Fitting a helical minibinder to an Aha1-like domain

The surface covered by this binder is mostly helical, with methionine, tryptophan and isoleucine side chains set among charged residues and short loops. It belongs to an Activator of Hsp90 ATPase homologue 1/2-like C-terminal domain-containing protein from an uncultured bacterium. All structures and binding effects described here were computed, and none has been checked by experiment.

Target sequence: MWKMFIDKKVEINAPSSKVWDVITKNEYTKEWTSWFGSDVTVVSDWKLDSPVLWKTPDWKVDVEGNVTKVEPWKFLRYTVFDVGSGRYDVDEDDGVTFELSEKEGKTQLHMMHGDFWIMADGKKYYDMTEKSWDIILPKIKELAEK

Starting binder sequence: SSASSLSREEMEKILEELREMAMDFYREYVEFRRRRGEGGSEDQERRDRQLRWALRVLFRMIAALMDPLQRQ

Predicted starting complex, target first:
Amino acid sequence: MWKMFIDKKVEINAPSSKVWDVITKNEYTKEWTSWFGSDVTVVSDWKLDSPVLWKTPDWKVDVEGNVTKVEPWKFLRYTVFDVGSGRYDVDEDDGVTFELSEKEGKTQLHMMHGDFWIMADGKKYYDMTEKSWDIILPKIKELAEK
Amino acid sequence: SSASSLSREEMEKILEELREMAMDFYREYVEFRRRRGEGGSEDQERRDRQLRWALRVLFRMIAALMDPLQRQ
Repeated sequence: MWKMFIDKKVEINAPSSKVWDVITKNEYTKEWTSWFGSDVTVVSDWKLDSPVLWKTPDWKVDVEGNVTKVEPWKFLRYTVFDVGSGRYDVDEDDGVTFELSEKEGKTQLHMMHGDFWIMADGKKYYDMTEKSWDIILPKIKELAEK
Repeated sequence: SSASSLSREEMEKILEELREMAMDFYREYVEFRRRRGEGGSEDQERRDRQLRWALRVLFRMIAALMDPLQRQ
């Protein structure tokens, strides 16, 4: 079965607890999620099955999904469906995944995002989204390292 | 090394790539609007929103990179 996932790793000179805060707490996420759409706010309690909502300033939902796997400070996966596409059937690995591995006070952040293979014109959206992560991952690192 | 901070050269390269992507999406949007005709089916309305969303994201990323490059 063909799959198309963005797959990137970044080394962060900070403990995984801090990296977790940067990817989940609104005070940090608002600094890097704006690159997916200016002034977008991410709203979630980050519990299994809970909604993950990406809201514009007028509180309309731009992207929605739900948490499909979570291990605090170690692993987070959630689906993302833009309002234009609607929801559709996906495999267990679909969406955005953040996996954190801490060694000696430093964290490797492993980010995966897909599956773009199942999207119409998926390669174009893959390329756009990959460039977004090329901007965002350094920002996450910066915020985590202060 | 897999450096995570962006240099000026890296930002300029990403900006060039984003401009090319924006032109590709823009050309597709113009062609979509030309072919769409009069009535918007739900599928056509969905496609219109997706193309406009992609263009909005790309222009915002371009603007975000332009700001630090201009401050130099």

The 72-residue binder began with two helices against the target. The first lay along target residues Lys124 to Lys131, while the second ran from the target's Gly84 and Ser85, past Met128, to Trp35 and Ile135. Each variant changed binder residues in the best design so far and was compared with that design.

1. The first variant changed Ala3 to Gln, Pro68 to Ala and Leu69 to Ile, none of which had a steady contact with the target. The combination was predicted to improve binding and was carried forward. Ala68 now rested against target Trp35, while Gln3 and Ile69 stayed free. Removing a proline may have let the end of the second helix settle, though the changes were not tested separately.

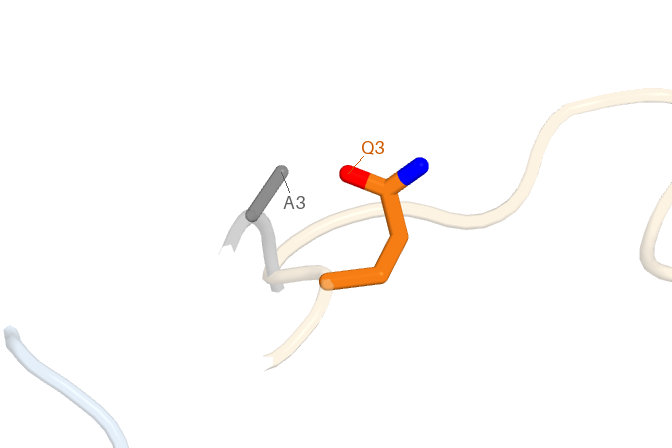
Ala3 to Gln, with no target residue near enough to draw; close-ups show old side chains in gray, new ones in orange and target residues in blue. In every panel, a dashed line is a polar contact in that particular model; the text counts only contacts that most of the models share.

2. Met21, which lay against target Asp127, Met128 and Lys131, became Ile, and Glu42, which had no regular partner, became Pro. Predicted binding improved, and both changes were kept. Ile21 retained the contacts with Asp127 and Met128, and the binder's Phe25 now reached Met128 too. A less flexible side chain may suit this spot, or proline may have steadied the start of the second helix.

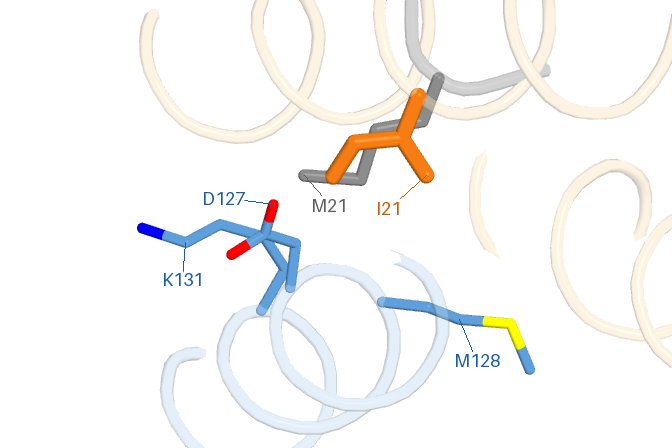
Met21 to Ile beside target Asp127, Met128 and Lys131.

3. Ala54 to Pro and Leu58 to Trp replaced two residues that both touched target Met128. This was predicted to be very harmful, with no reliable binding arrangement emerging, and the variant was dropped. Proline in mid-helix breaks the backbone hydrogen bonding, and tryptophan may have been too large for the space beside the methionine. Either could have been enough.

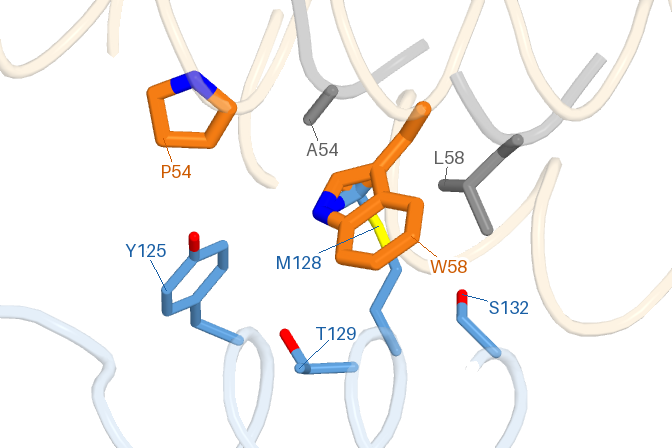
Ala54 to Pro and Leu58 to Trp near target Tyr125, Met128, Thr129 and Ser132.

4. Leu18, in contact with target Lys131, was changed to Val, and Arg47, salt-bridged to target Asp121, to Lys. The pair was predicted to be helpful and became part of the best design so far. Val18 still met Lys131, but Lys47 formed no lasting bridge, which suggests that the bridge was dispensable. The contacts do not explain the gain.

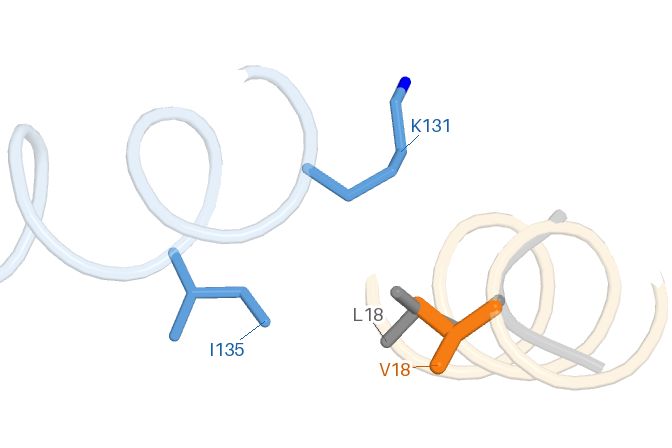
Leu18 to Val with target Lys131 and Ile135.

5. Next came Met11 to Gln and Gln50 to Tyr. Met11 only grazed target Trp35, whereas Gln50 sat against target Gly84 and Tyr125 and hydrogen-bonded to Ser85. The variant was predicted to impair binding severely and was discarded. It could not be placed on the target with confidence, perhaps because a rigid aromatic ring fitted poorly where the slender amide had been.

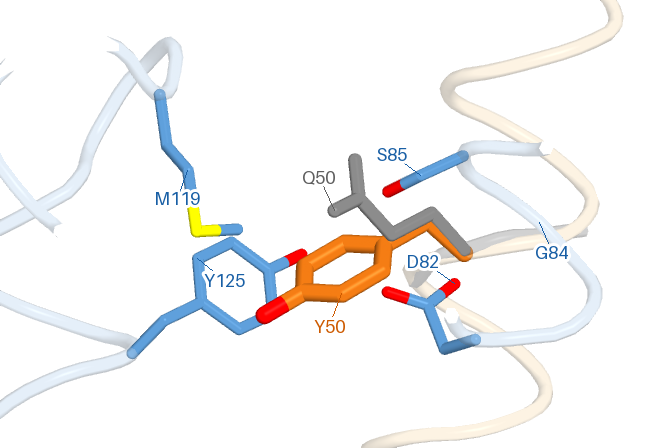
Gln50 to Tyr, overlaid on the earlier design's pose, near target Gly84, Ser85 and Tyr125.

6. This variant combined Leu6 to Ile, Ile14 to Val, Gln50 to Glu and Ala64 to His. The old residues touched, respectively, target Pro138, Ile135, the patch around Ser85, and Trp35. Predicted binding fell sharply, leaving no dependable model of the complex, and nothing was kept. Glutamate lacks glutamine's hydrogen-bond donor and would bring a negative charge near target Asp82, but the other changes could equally have been responsible.

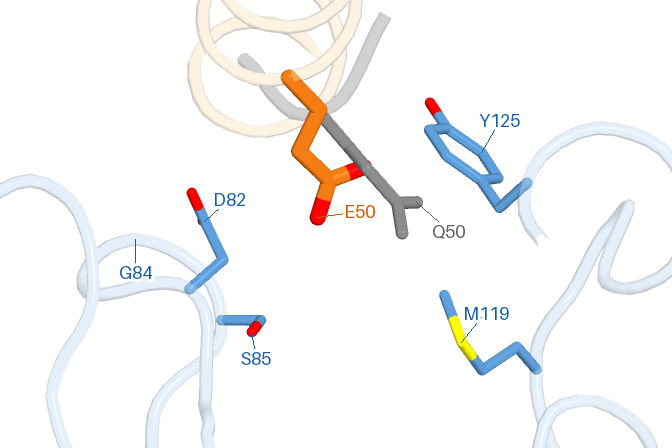
Gln50 to Glu among target Asp82, Gly84, Ser85 and Tyr125.

7. Gln3 to Asn, Arg46 to His, Trp53 to Arg and Ala68 to Phe were tried together. Gln3 was free, Arg46 brushed target Gly84, Trp53 lay against target Val63, Asp82 and Met128, and Ala68 met target Trp35. The set was predicted to be highly harmful and was rejected. With the binder's position left uncertain, one plausible cause is the exchange of a broad aromatic surface for a charged chain beside Met128.

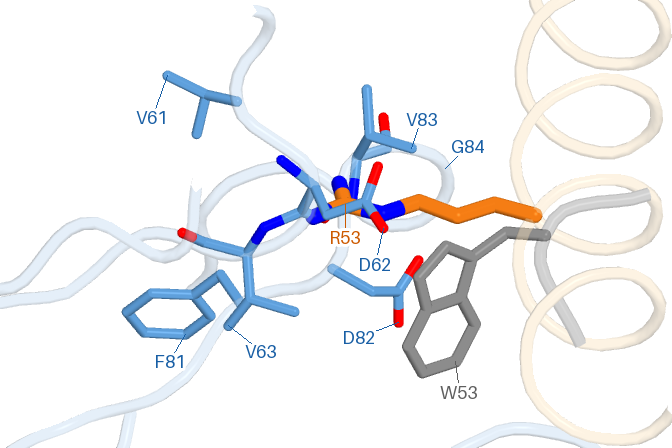
Trp53 to Arg, superimposed on the earlier design's pose, near target Asp62, Val63 and Asp82.

8. Asp24 was changed to Gly, Leu58 to His and Ala64 to Arg. Asp24 had only skimmed target Lys124, while Leu58 contacted target Met128 and Ala64 target Trp35. A large loss of binding was predicted, and the variant was set aside. No convincing complex formed in the model. A polar histidine may be a poor neighbor for methionine, although this variant alone could not single it out.

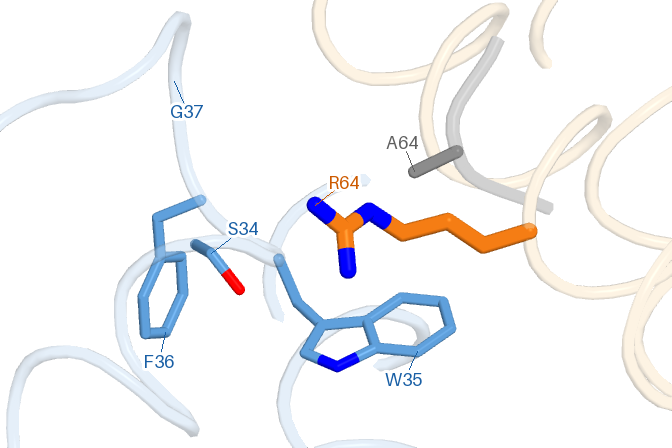
Ala64 to Arg beside target Ser34, Trp35, Phe36 and Gly37.

9. Ser5 to Trp and Arg46 to Ala altered residues in faint contact with target Glu142 and Gly84, respectively, while Met61 to Ala shortened one lying against target Lys131 and Ser132. These changes were predicted to impair binding greatly and were not retained. The binder had no well-defined placement, possibly because alanine left a gap where methionine had filled the interface.

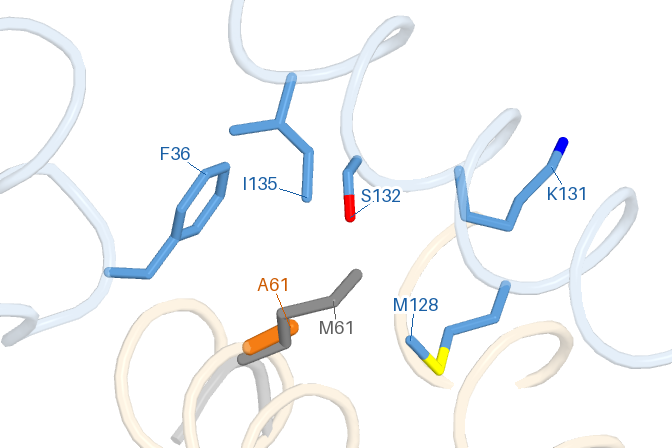
Met61 to Ala, laid over the earlier design's pose, with target Phe36, Lys131, Ser132 and Ile135.

10. The changes here were Ser4 to Thr, Ser5 to Gly, Glu28 to Asp and Ala64 to Arg. The serines hovered near target Glu142, Glu28 bridged to target Lys124 while sitting close to the like-charged Asp121, and Ala64 touched target Trp35. This set was predicted to improve binding, and it became the best design so far. Thr4 reached Trp35, and the shorter Asp28 kept its salt bridge without the close approach to Asp121. Arg64 lay against Trp35 and hydrogen-bonded to both the side chain and backbone of target Ser34. Any of these could have helped, and arginine at 64 was probably not what spoiled variant 8.

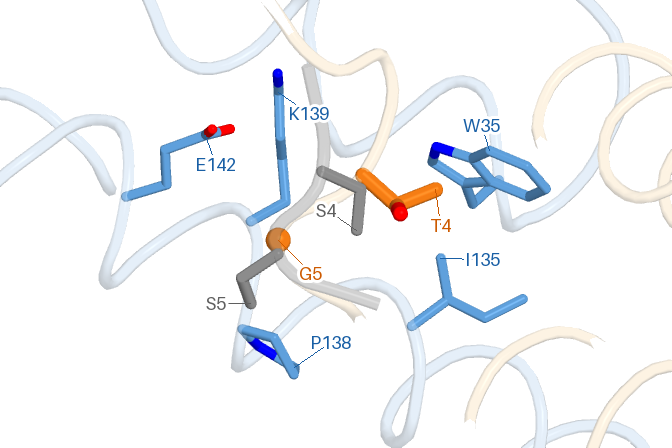
Ser4 to Thr and Ser5 to Gly near target Trp35, Pro138, Lys139 and Glu142.

11. Tyr26, with no steady target contact, became Val, and Leu58, against target Met128, became His. The pair was predicted to be very harmful and was dropped. His58 still touched Met128, but the binder's Ala54 lost hold of it, and Gln50 lost its hydrogen bond to target Ser85. As in variant 8, histidine may have disturbed the nonpolar packing, though removing Tyr26 could also have weakened the binder's own fold.

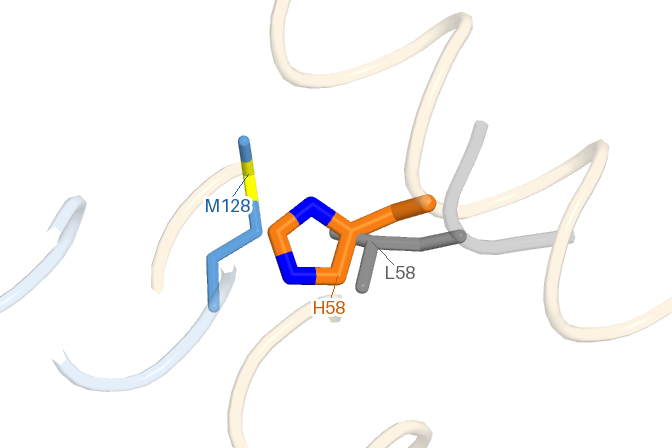
Leu58 to His next to target Met128.

12. Ile21 to Val shortened a side chain touching target Asp127 and Met128, and Arg64 to Lys replaced the one engaging target Ser34 and Trp35. Binding was predicted to suffer, so neither change stayed. Val21 reached only Met128. Lys64 kept a hydrogen bond to Ser34 and contact with Trp35, but lost the bond to the backbone. These conservative swaps may each have given up a little useful reach.

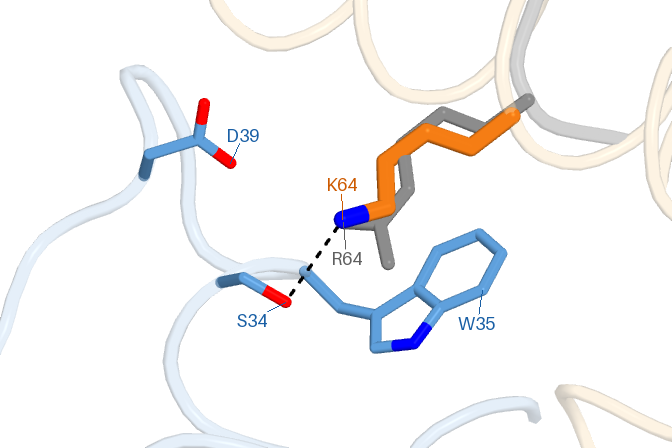
Arg64 to Lys with target Ser34, Trp35 and Asp39.

13. Ile21, beside target Asp127 and Met128, was changed to Phe, along with Arg60 to Asn. Arg60 had lain along target Gly37 and Ser38, hydrogen-bonded to the backbone of Ser34 and Gly37, and formed a salt bridge with Asp39. The variant was predicted to impair binding and was not adopted. Phe21 added contact with target Lys131, while Asn60 lost the salt bridge and the Gly37 hydrogen bond. Either the ring's bulk or those losses might have been the cost.

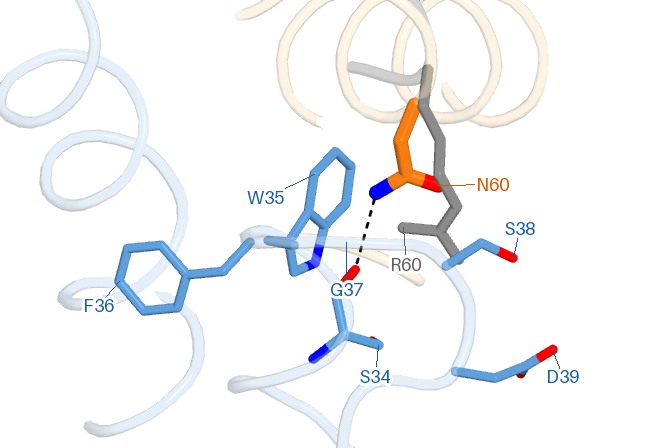
Arg60 to Asn along target residues Ser34 to Asp39.

14. Arg60 to Asn, at the same target loop, was now joined by Asp24 to Gly and Trp53 to Phe. Asp24 had been just within reach of target Lys124, and Trp53 touched target Met128. The combination was predicted to be harmless, but offered no gain and was not kept. Phe53 met target Asp62 instead, and Asn60 again lacked the salt bridge. This shifted suspicion in variant 13 toward Phe21, unless another change here compensated for Asn60.

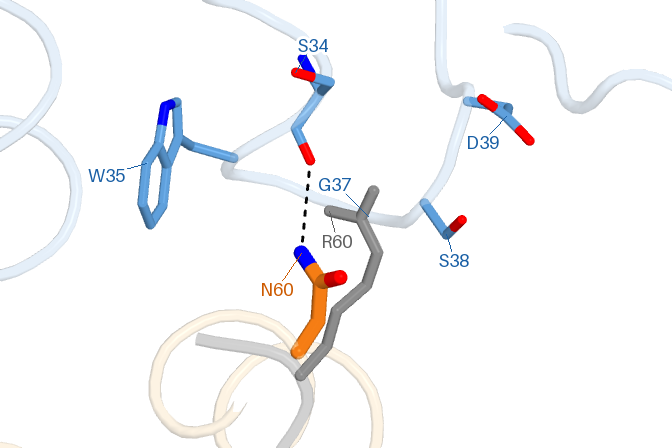
Arg60 to Asn near target Ser34, Gly37, Ser38 and Asp39.

15. Arg56, in marginal contact with target Ser38, became Glu, and Leu65, against target Trp35 and Ile135, became Met. This was predicted to be harmful, and the best design so far stood. Glu56 found no steady partner, Met65 touched only Ile135, and the binder's Arg60 lost its bridge to target Asp39. Leucine may span the nonpolar patch better, and glutamate may be unwelcome near the target's Asp39 and Asp62.

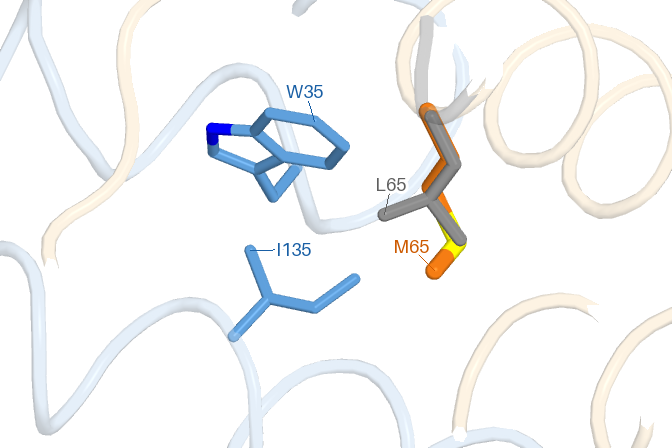
Leu65 to Met with target Trp35 and Ile135.

16. Lys47, which scarcely reached target Asp121, was returned to Arg, together with Trp53 to Phe beside target Met128 and Arg60 to Asn at the Gly37 loop. Predicted binding was essentially unchanged, and the variant was passed over. Arg47 did not recover its original salt bridge, while Phe53 lay against target Asp62 and Asp82. The choice of basic residue at 47 seemed to matter little.

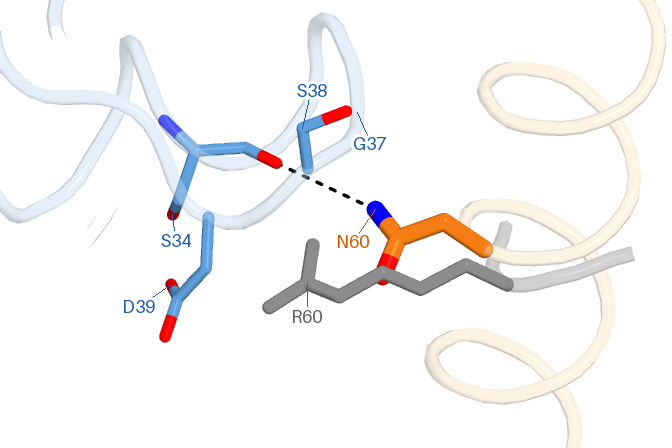
Arg60 to Asn facing target Ser34, Gly37, Ser38 and Asp39.

17. The binder's Arg36, which had no steady target contact, was changed to Met, again with Trp53 to Phe and Arg60 to Asn at the target's Met128 and Gly37 loop. These changes were predicted to be neutral and were not carried forward. Met36 stayed free, Phe53 touched target Asp62, and Asn60 retained only contact with Gly37. Arg60's polar bonds therefore looked replaceable, at least alongside Phe53.

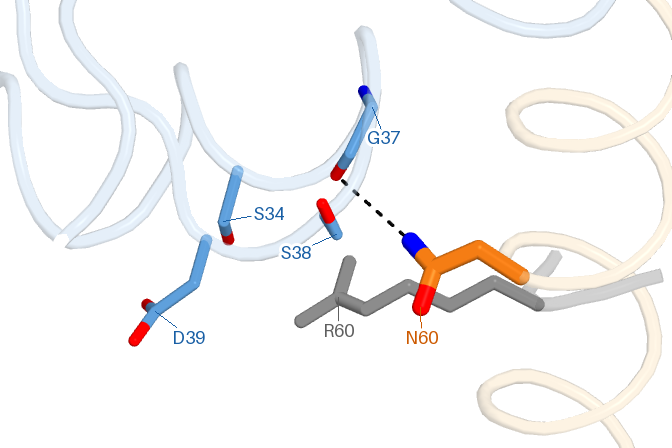
Arg60 to Asn beside target Ser34 and the Gly37 to Asp39 loop.

18. Leu6 to Asp, Ile21 to Met and Val57 to Met altered three nonpolar contacts. Leu6 had rested on target Ile135 and Pro138, Ile21 on Asp127 and Met128, and Val57 on Phe36, Gly37 and Met128. The variant was predicted to impair binding substantially and was discarded. Met21 regained target Lys131, but Met57 kept only Phe36. Asp6 lost its contacts, and the binder's Ser2 and Thr4 let go too, suggesting that a charge at 6 had released the N-terminal tail.

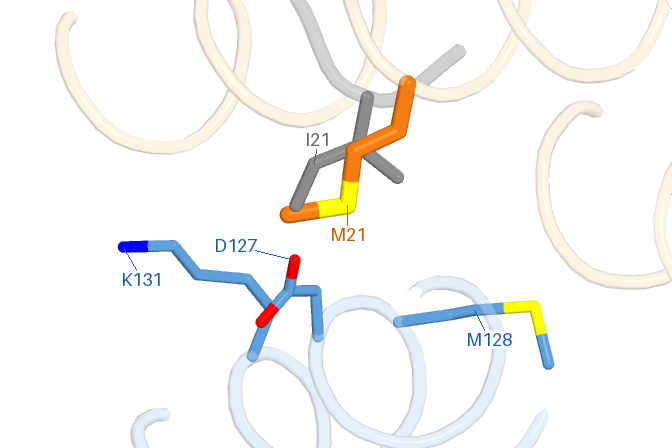
Ile21 to Met against target Asp127, Met128 and Lys131.

19. Ser2 to Gly, Phe25 to Ile, Arg49 to Tyr and Leu58 to Met were combined. Ser2's backbone hydrogen-bonded to target Lys139, Phe25 covered target Lys124, Tyr125 and Met128, Arg49 grazed target Gly84, and Leu58 met Met128. The prediction was a steep drop in binding, with no trustworthy bound structure, and the changes were rejected. Losing the phenyl ring and reshaping position 58 together may have undone the packing around Met128.

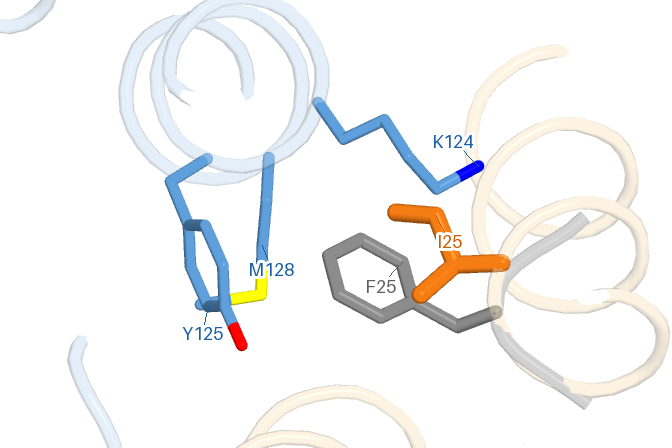
Phe25 to Ile, placed on the earlier design's pose, with target Lys124, Tyr125 and Met128.

The best design overall was variant 10, which also carried the changes from variants 1, 2 and 4. It was predicted to bind far better than the starting design, with a confidently modeled interface.

Final binder sequence: SSQTGLSREEMEKILEEVREIAMDFYRDYVEFRRRRGEGGSPDQERKDRQLRWALRVLFRMIARLMDAIQRQ

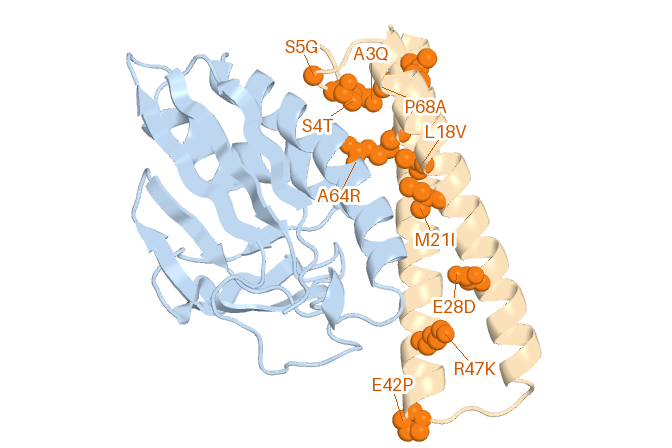
The final complex, with the target in pale blue, the binder in pale orange and side chains that differ from the start as orange spheres.

Because changes always came in groups, the preferences at single positions remain inferences. The predictions favor a close nonpolar fit around target Met128, supplied by the binder's Ile21, Phe25, Ala54, Val57 and Leu58, with an aromatic Trp or Phe at 53. Every variant that replaced Leu58 fared much worse in the models. They also favor hydrophobic cover for the target's Trp35 and Ile135 patch, from Leu6, Ile14, Met61 and Leu65.

Around these patches, the favored binder residues were Gln50 to hydrogen-bond with target Ser85, Arg64 to engage Ser34, and acidic side chains at 17 and 28 to pair with Lys131 and Lys124. Positions 47 and 60 appeared more forgiving. The predictions argue against proline in the middle of the second helix, bulky or polar replacements at 58, tyrosine or glutamate at 50, a charge at 6 or 53, and cutting Met61 back to alanine.